# Fitting a helical minibinder to a YdhG-like domain

How do we cover a protein surface where aromatic rings, small polar groups and positive charges lie side by side? Burying a ring can be favorable, but burying a polar neighbor means replacing the water it loses. That is the problem posed by our target, a YdhG-like domain-containing protein from Erysipelotrichales.

Here is the target: MWQCPKCKRVFKRKNQSHYCGEKPTTIDEYIARQEKEIQPLLIELKDIINKAIPEAKATIAWGMPTWKNNDNIIHFAVNKNDISLYPGKEAVLFFHDHLSDYKVHNGVIKILFTQPLSEKLITKIAKWCYLQDINQE

And here is our starting binder, 76 residues long: GDVYVEFDEEELLFLSLELIEIMFEEIERGSDFESDKELAEAFDELARAYGKLEPEPVMNRAVNRLMNALRRFRSQ

Here is the predicted structure of the unmutated complex.
Amino acid sequence: MWQCPKCKRVFKRKNQSHYCGEKPTTIDEYIARQEKEIQPLLIELKDIINKAIPEAKATIAWGMPTWKNNDNIIHFAVNKNDISLYPGKEAVLFFHDHLSDYKVHNGVIKILFTQPLSEKLITKIAKWCYLQDINQE
Amino acid sequence: GDVYVEFDEEELLFLSLELIEIMFEEIERGSDFESDKELAEAFDELARAYGKLEPEPVMNRAVNRLMNALRRFRSQ
């Protein structure tokens, strides 16, 4: 058992990572909590996905920026030095030949903070994921 | 032996991110973790479950499986 000295919440693991304070409820709130230097990159990523799949609901799920329709379509998380993009294992397999510039494993695409976003590729991935979602029963 | 801990949603979020990051560090290191079948399967299970944002019971199982597999892998 460990109590956070700042917010006084109790967790099972010592130094458990958590939202210390209010949890983000919108993608913009999530981005605003990140280091100022990477916020423009995250806004760009959000805008690309929003433009690619405007019919999907942009929300927070499990504390992460998430796009949903019938199911979760795609989401991302910010790590120390990169962004993990989660389009699903099937999307990663489908786009495999276009992902050589990225670290990829088990359906996770890592985008370094120092890499420019490929709007063309991210758009194709998001649209493909959306098409799978709307073609499910 | 293996340990099972019931985590809440927020704990699962951050622990999952941490575990996935650890596994990517193993890949960068050139670690042969994929020859450890249980570790490789546990990583696949967590990454897939987290990628689909599966319900809390599924996430708890996946997180605990990877934590135990990783602990055994590191201890030889």
């Amino acid at each position: 058992m460990w109590q956070c000295p700042k917010c006084k919440r109790v967790f099972k693991r010592k130094n458990q990572s958590h939202y210390c304070g209010e949890k983000p409820t919108t993608i913009d709130e999530y981005i605003a909590r990140q280091e100022k230097e990477i916020q423009p990159l995250l806004i760009e990523l959000k805008d690309i996905i929003n433009k690619a799949i405007p019919e999907a609901k942009a929300t927070i799920a499990w504390g992460m920026p998430t796009w949903k329709n019938n199911d979760n379509i795609i989401h991302f998380a910010v790590n120390k030095n990169d962004i993990s993009l989660y389009p699903g294992k099937e999307a990663v397999l489908f786009f495999h030949d276009h992902l050589s510039d990225y670290k990829v494993h088990n359906g996770v695409i890592k985008i370094l903070f120092t890499q420019p976003l490929s709007e063309k590729l991210i758009t194709k991935i998001a649209k493909w994921c959306y098409l799978q979602d709307i073609n499910q029963e | 032996g293996d340990v099972y801990v019931e985590f809440d949603e927020e704990e699962l979020l951050f622990l999952s991110l941490e575990l996935i990051e650890i596994m990517f560090e193993e890949i960068e290191r050139g670690s042969d973790f994929e020859s450890d079948k249980e570790l490789a399967e546990a990583f696949d299970e967590l990454a897939r479950a987290y990628g689909k944002l599966e319900p809390e019971p599924v996430m708890n199982r996946a997180v605990n499986r990877l934590m135990n597999a990783l602990r055994r892998f590191r201890s030889q």

Every verdict on binding, like every structure, comes from computation rather than measurement. We compare each variant with the parent, meaning the best design up to that point.

## Around the target's K103 and H105

We begin with F43W in the binder's second helix, where phenylalanine rests against target H105 and N106. The modelled interaction gets much stronger. Tryptophan keeps both neighbors and adds a hydrogen bond to H105. Its broader ring and polar NH may both help, although contacts shift elsewhere too. We carry F43W forward.

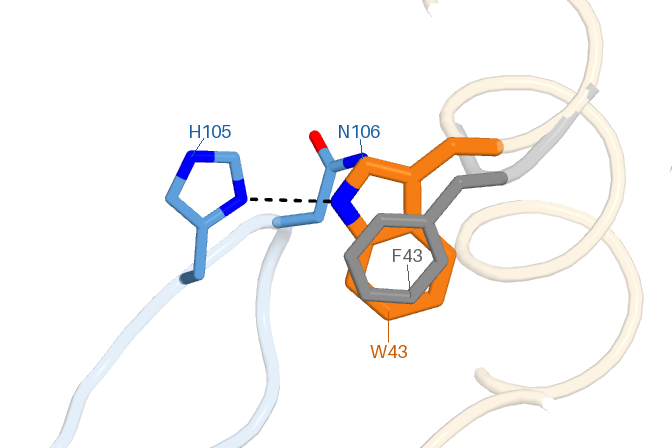
F43W beside target H105 and N106, with the old side chain gray, the new one orange and target residues blue. Dashes in these pictures mark polar contacts in a single prediction; only those that persist from model to model count as bonds in the text.

E28D shortens an acid in the first helix that lies along target K103 and forms a salt bridge with it. This variant comes out behind in the prediction. Aspartate retains the salt bridge but loses the packing, which suggests that glutamate's extra methylene contributes something. We keep E28.

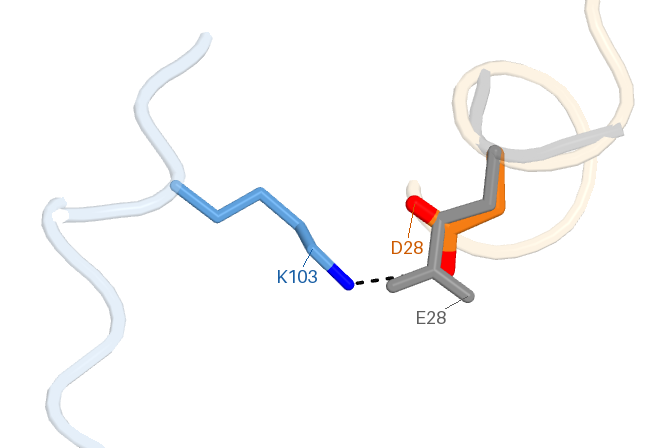
E28D with target K103.

## The region of target W62 and N72

In the loop after the binder's second helix, L53 touches target W62, N72 and H75. With L53I, the modelled interface deteriorates. Isoleucine retains those neighbors and also reaches target A61, M64 and T66, so the contacts alone don't explain the result. Perhaps branching next to the backbone suits this loop poorly.

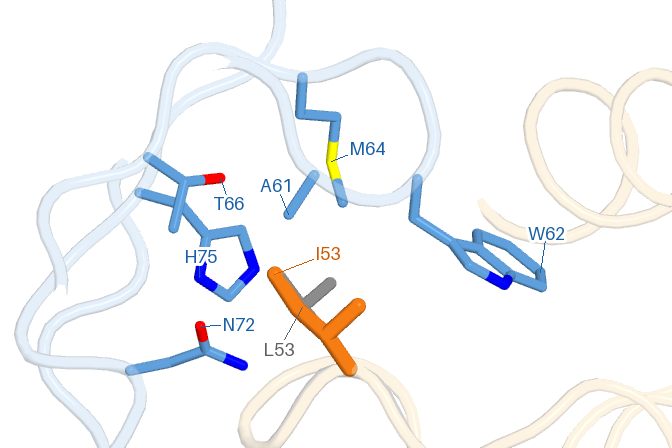
L53I among target A61, W62, M64, T66, N72 and H75.

Next door, K52Q replaces a lysine at the end of the second helix that makes a backbone hydrogen bond with target N72. The substitution is predicted to impair binding. Glutamine only grazes N72, and the bond is gone. A side chain can influence where its backbone sits, which may be what happens here.

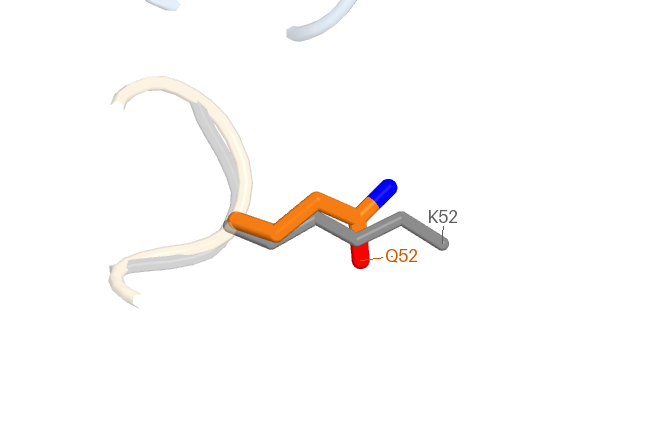
K52Q, with no target residue near enough to be drawn.

## Beside the target's R13 and Q16

Just before the binder's first helix, D8 hydrogen-bonds to target Q16. What does D8T do? The modelled interaction gets far weaker. Threonine makes no lasting contact with the target, so its short, neutral side chain seems unable to stand in for the carboxylate.

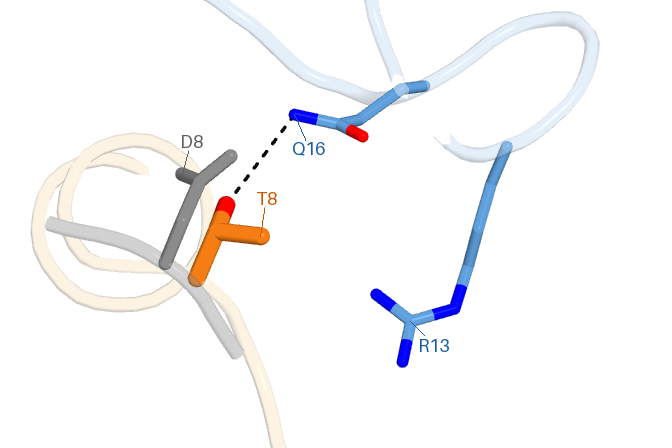
D8T near target R13 and Q16.

Inside that helix, E11L replaces a glutamate that pairs with target R13 and leans on Q16. The variant falls far behind in the prediction. Leucine merely brushes target S17, and binder E6 loses its backbone hydrogen bond to R13. Removing the salt bridge probably loosens this whole polar stretch.

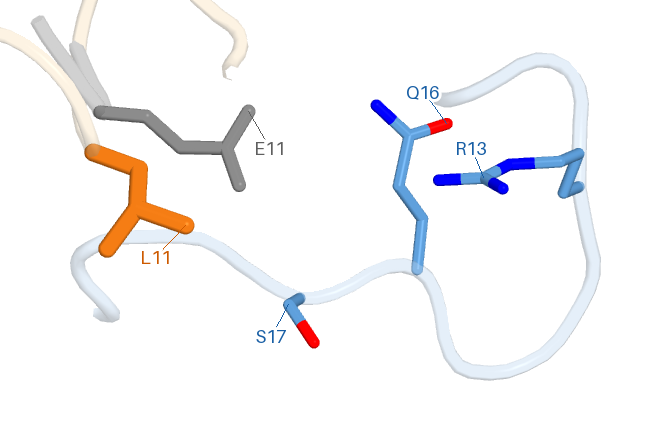
E11L with target R13, Q16 and S17.

## The target's H105 and W62 loops

Farther along the first helix, F24H changes a ring that nestles against target K103, V104, H105, V108 and K110. This is predicted to diminish binding sharply. Histidine hydrogen-bonds to target N106 but gives up the broad packing, and binder L13 slips off target G63 and M64. The smaller, more polar ring apparently seats the helix less well.

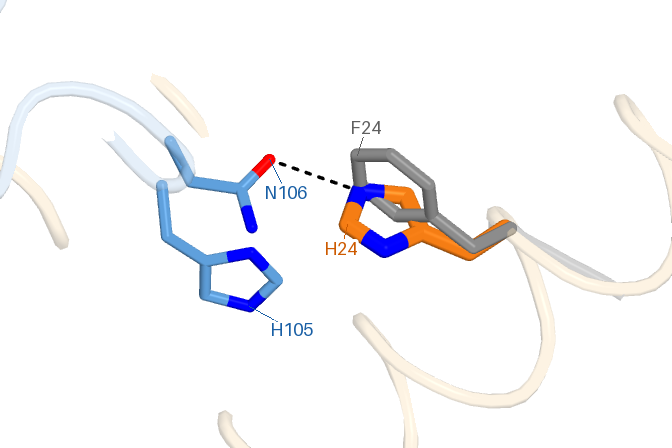
F24H near target H105 and N106, with the old binder laid onto the new pose.

L53F takes us back to the binder's loop leucine and its target neighbors W62, N72 and H75. The modelled interaction weakens. Phenylalanine also reaches target A61, M64 and T66, but binder Y50 loses its backbone hydrogen bond to H75. As with isoleucine, the shape of the fit may matter more than its extent.

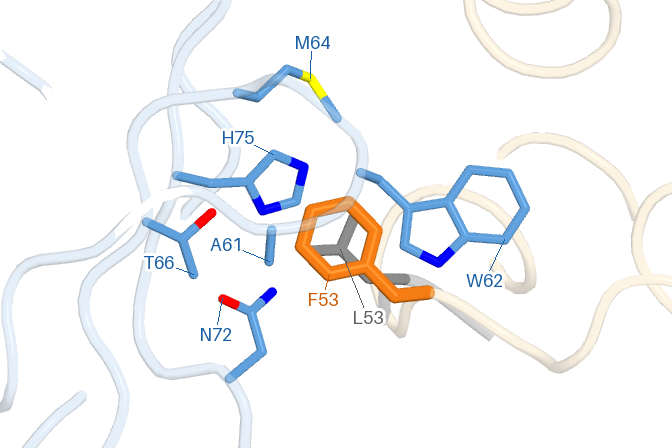
L53F among target A61, W62, M64, T66, N72 and H75.

In the first helix, I27S puts serine where isoleucine presses against target H105. Here the modelled interface deteriorates markedly. Serine still touches H105 and even hydrogen-bonds to it, but a bond that water could also supply is probably poor compensation for the lost nonpolar bulk. Our parent still carries F43W alone.

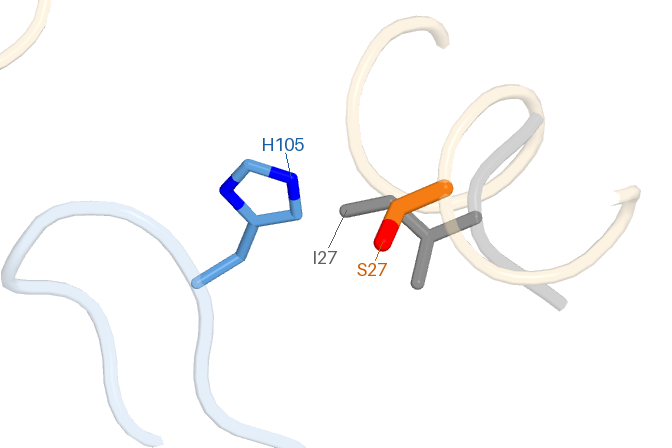
I27S beside target H105.

## Across the target's strands and flanking loops

Now consider I20E+F33W. Binder I20, in the first helix, sits against target Y86, while F33, in the following loop, just skims target H105. Together they are predicted to improve binding. The glutamate hydrogen-bonds to target S84 and Y86, forms a salt bridge with K110, and lies against Y86, V108 and K110. The new tryptophan settles onto H105, while binder W43 loses its hydrogen bond there. Both polar pairing and wider ring contact are plausible causes, and we cannot separate them. The pair joins the parent.

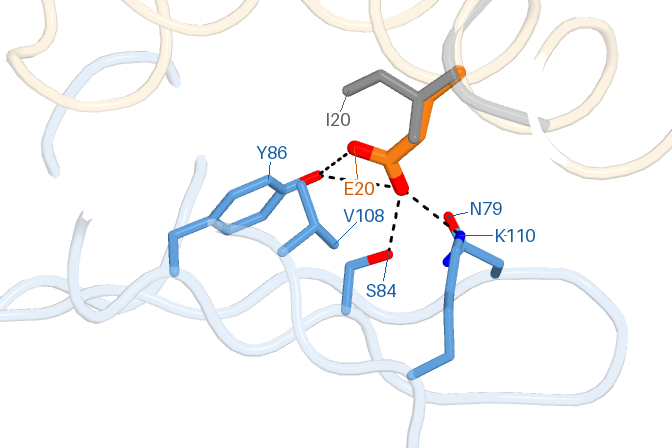
I20E among target N79, S84, Y86, V108 and K110.

F14V exchanges a first-helix ring that spans target S17, H18 and Y19 for a short, branched side chain. In the prediction, it comes out far behind. Valine reaches only S17, so the likely cost is leaving the target's two rings without their aromatic partner.

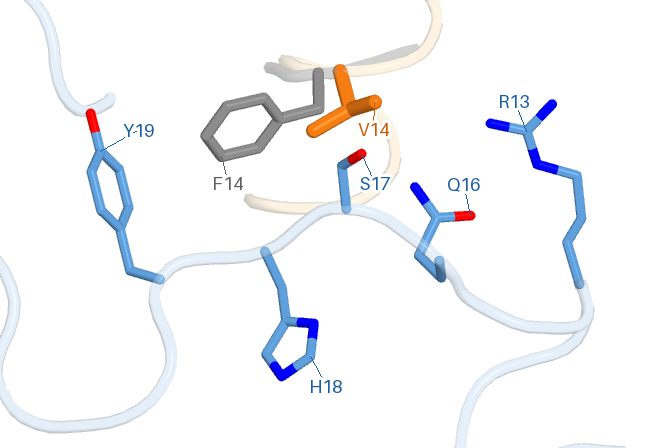
F14V with target R13, Q16, S17, H18 and Y19.

F24E places an acid where the binder's phenylalanine covers target K103 through H105, V108 and K110. The modelled interaction becomes much weaker. Glutamate forms a salt bridge with K110 and still touches H105, but it loses the remaining packing and sits near the negative charge of target D82. Taken with histidine, this points to a need for a broad hydrophobic face.

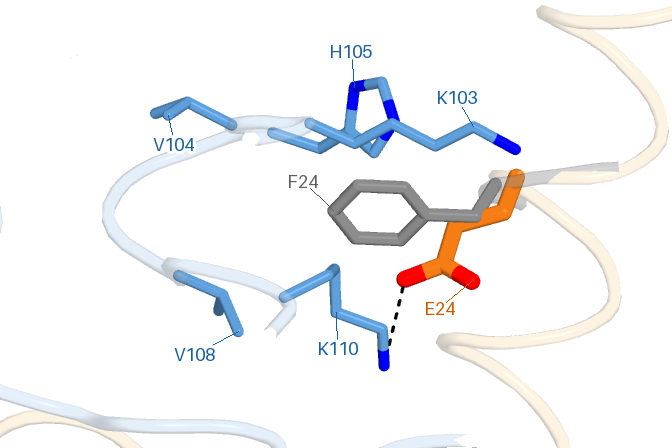
F24E among target K103, V104, H105, V108 and K110.

## Around the target's M64

L13F enlarges a first-helix leucine that contacts target Y19, G63 and M64. Predicted binding is essentially unchanged. The ring keeps those contacts and adds target W62, so there appears to be room for it but little to gain. Leucine stays.

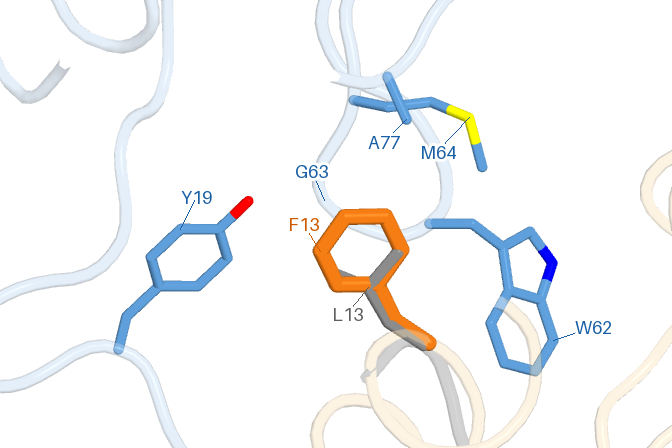
L13F with target Y19, W62, G63, M64 and A77.

In the second helix, Y50F removes the hydroxyl from a residue that rests on target M64 and Y86 and makes a backbone hydrogen bond with H75. The modelled interface improves. All those contacts persist, so they offer no explanation, though the hydroxyl may have been costly to bury without a partner. We carry Y50F forward.

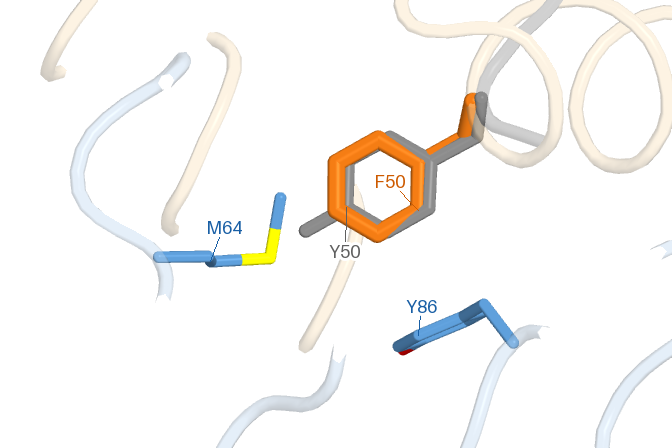
Y50F beside target M64 and Y86.

L53S puts a small polar group in the binder's loop, where leucine meets target W62, N72 and H75. It is predicted to diminish binding. Serine stays against W62, makes a backbone hydrogen bond with it and hydrogen-bonds to N72, but it no longer reaches H75. Leucine seems to fit this space better than the smaller, larger or differently branched alternatives.

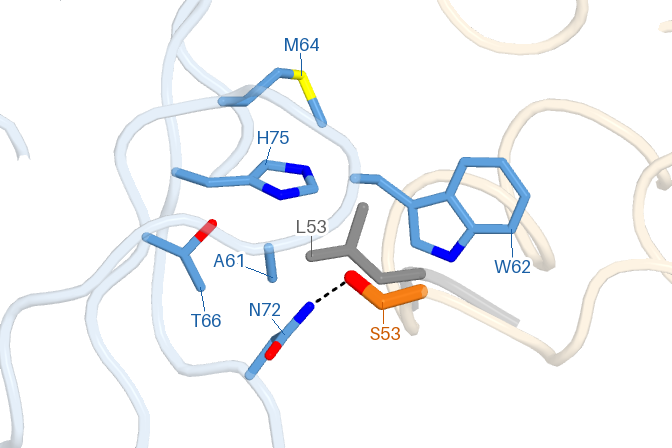
L53S among target A61, W62, M64, T66, N72 and H75.

## From the target's R9 and K23 to A77

E10L+L17E swaps an acid and a leucine along the first helix. Binder E10 forms salt bridges with target R9 and K23, touches H18 and Y19, and hydrogen-bonds to the Y19 backbone, while binder L17 lies against target A77. The pair is predicted to impair binding severely. The binder can no longer be placed reliably, so we cannot interpret its new contacts. Losing the salt bridges or pushing a charge against alanine could each be responsible.

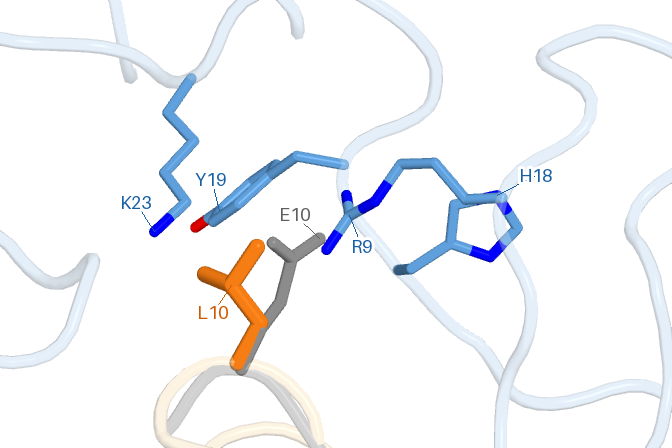
E10L near target R9, H18, Y19 and K23, with the variant laid onto the earlier design's pose.

## The whole interface

The best design overall carries I20E+F33W+F43W+Y50F. It comes out far ahead of the start in the prediction, and its interface is modelled with confidence.

Here is its sequence: GDVYVEFDEEELLFLSLELEEIMFEEIERGSDWESDKELAEAWDELARAFGKLEPEPVMNRAVNRLMNALRRFRSQ

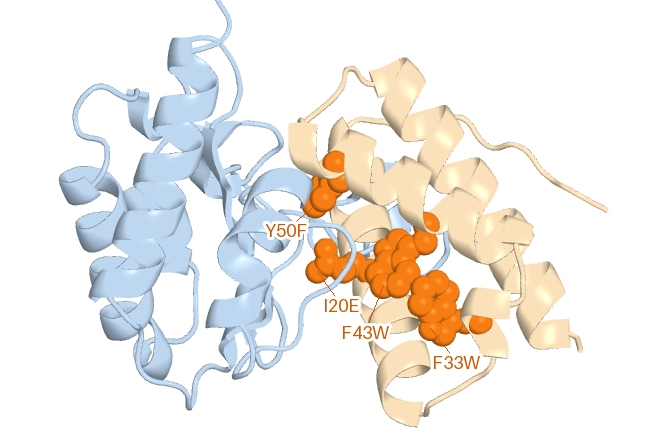
The final complex, with the target pale blue, the binder pale orange and side chains that differ from the start as orange spheres.

So what does this target want from a binder? The predictions favor generous hydrophobic cover around the target's H105 loop, supplied by binder F24, I27 and W43. They also favor phenylalanine at binder position 14 against target H18 and Y19, phenylalanine over tyrosine at 50, and leucine at 53. Position 13 accepts either leucine or phenylalanine.

Acids are favored where the target offers basic or hydrogen-bonding partners, as at binder D8, E11 and E28. The binder's E20 and W33 are supported only as a pair, as is keeping E10 and L17.

The predictions argue against shortening or removing those acids, replacing binder K52 with glutamine, or trading a well-fitted hydrophobic side chain for an isolated polar contact. They favor side chains that match both the shape and the chemistry of the patch they face.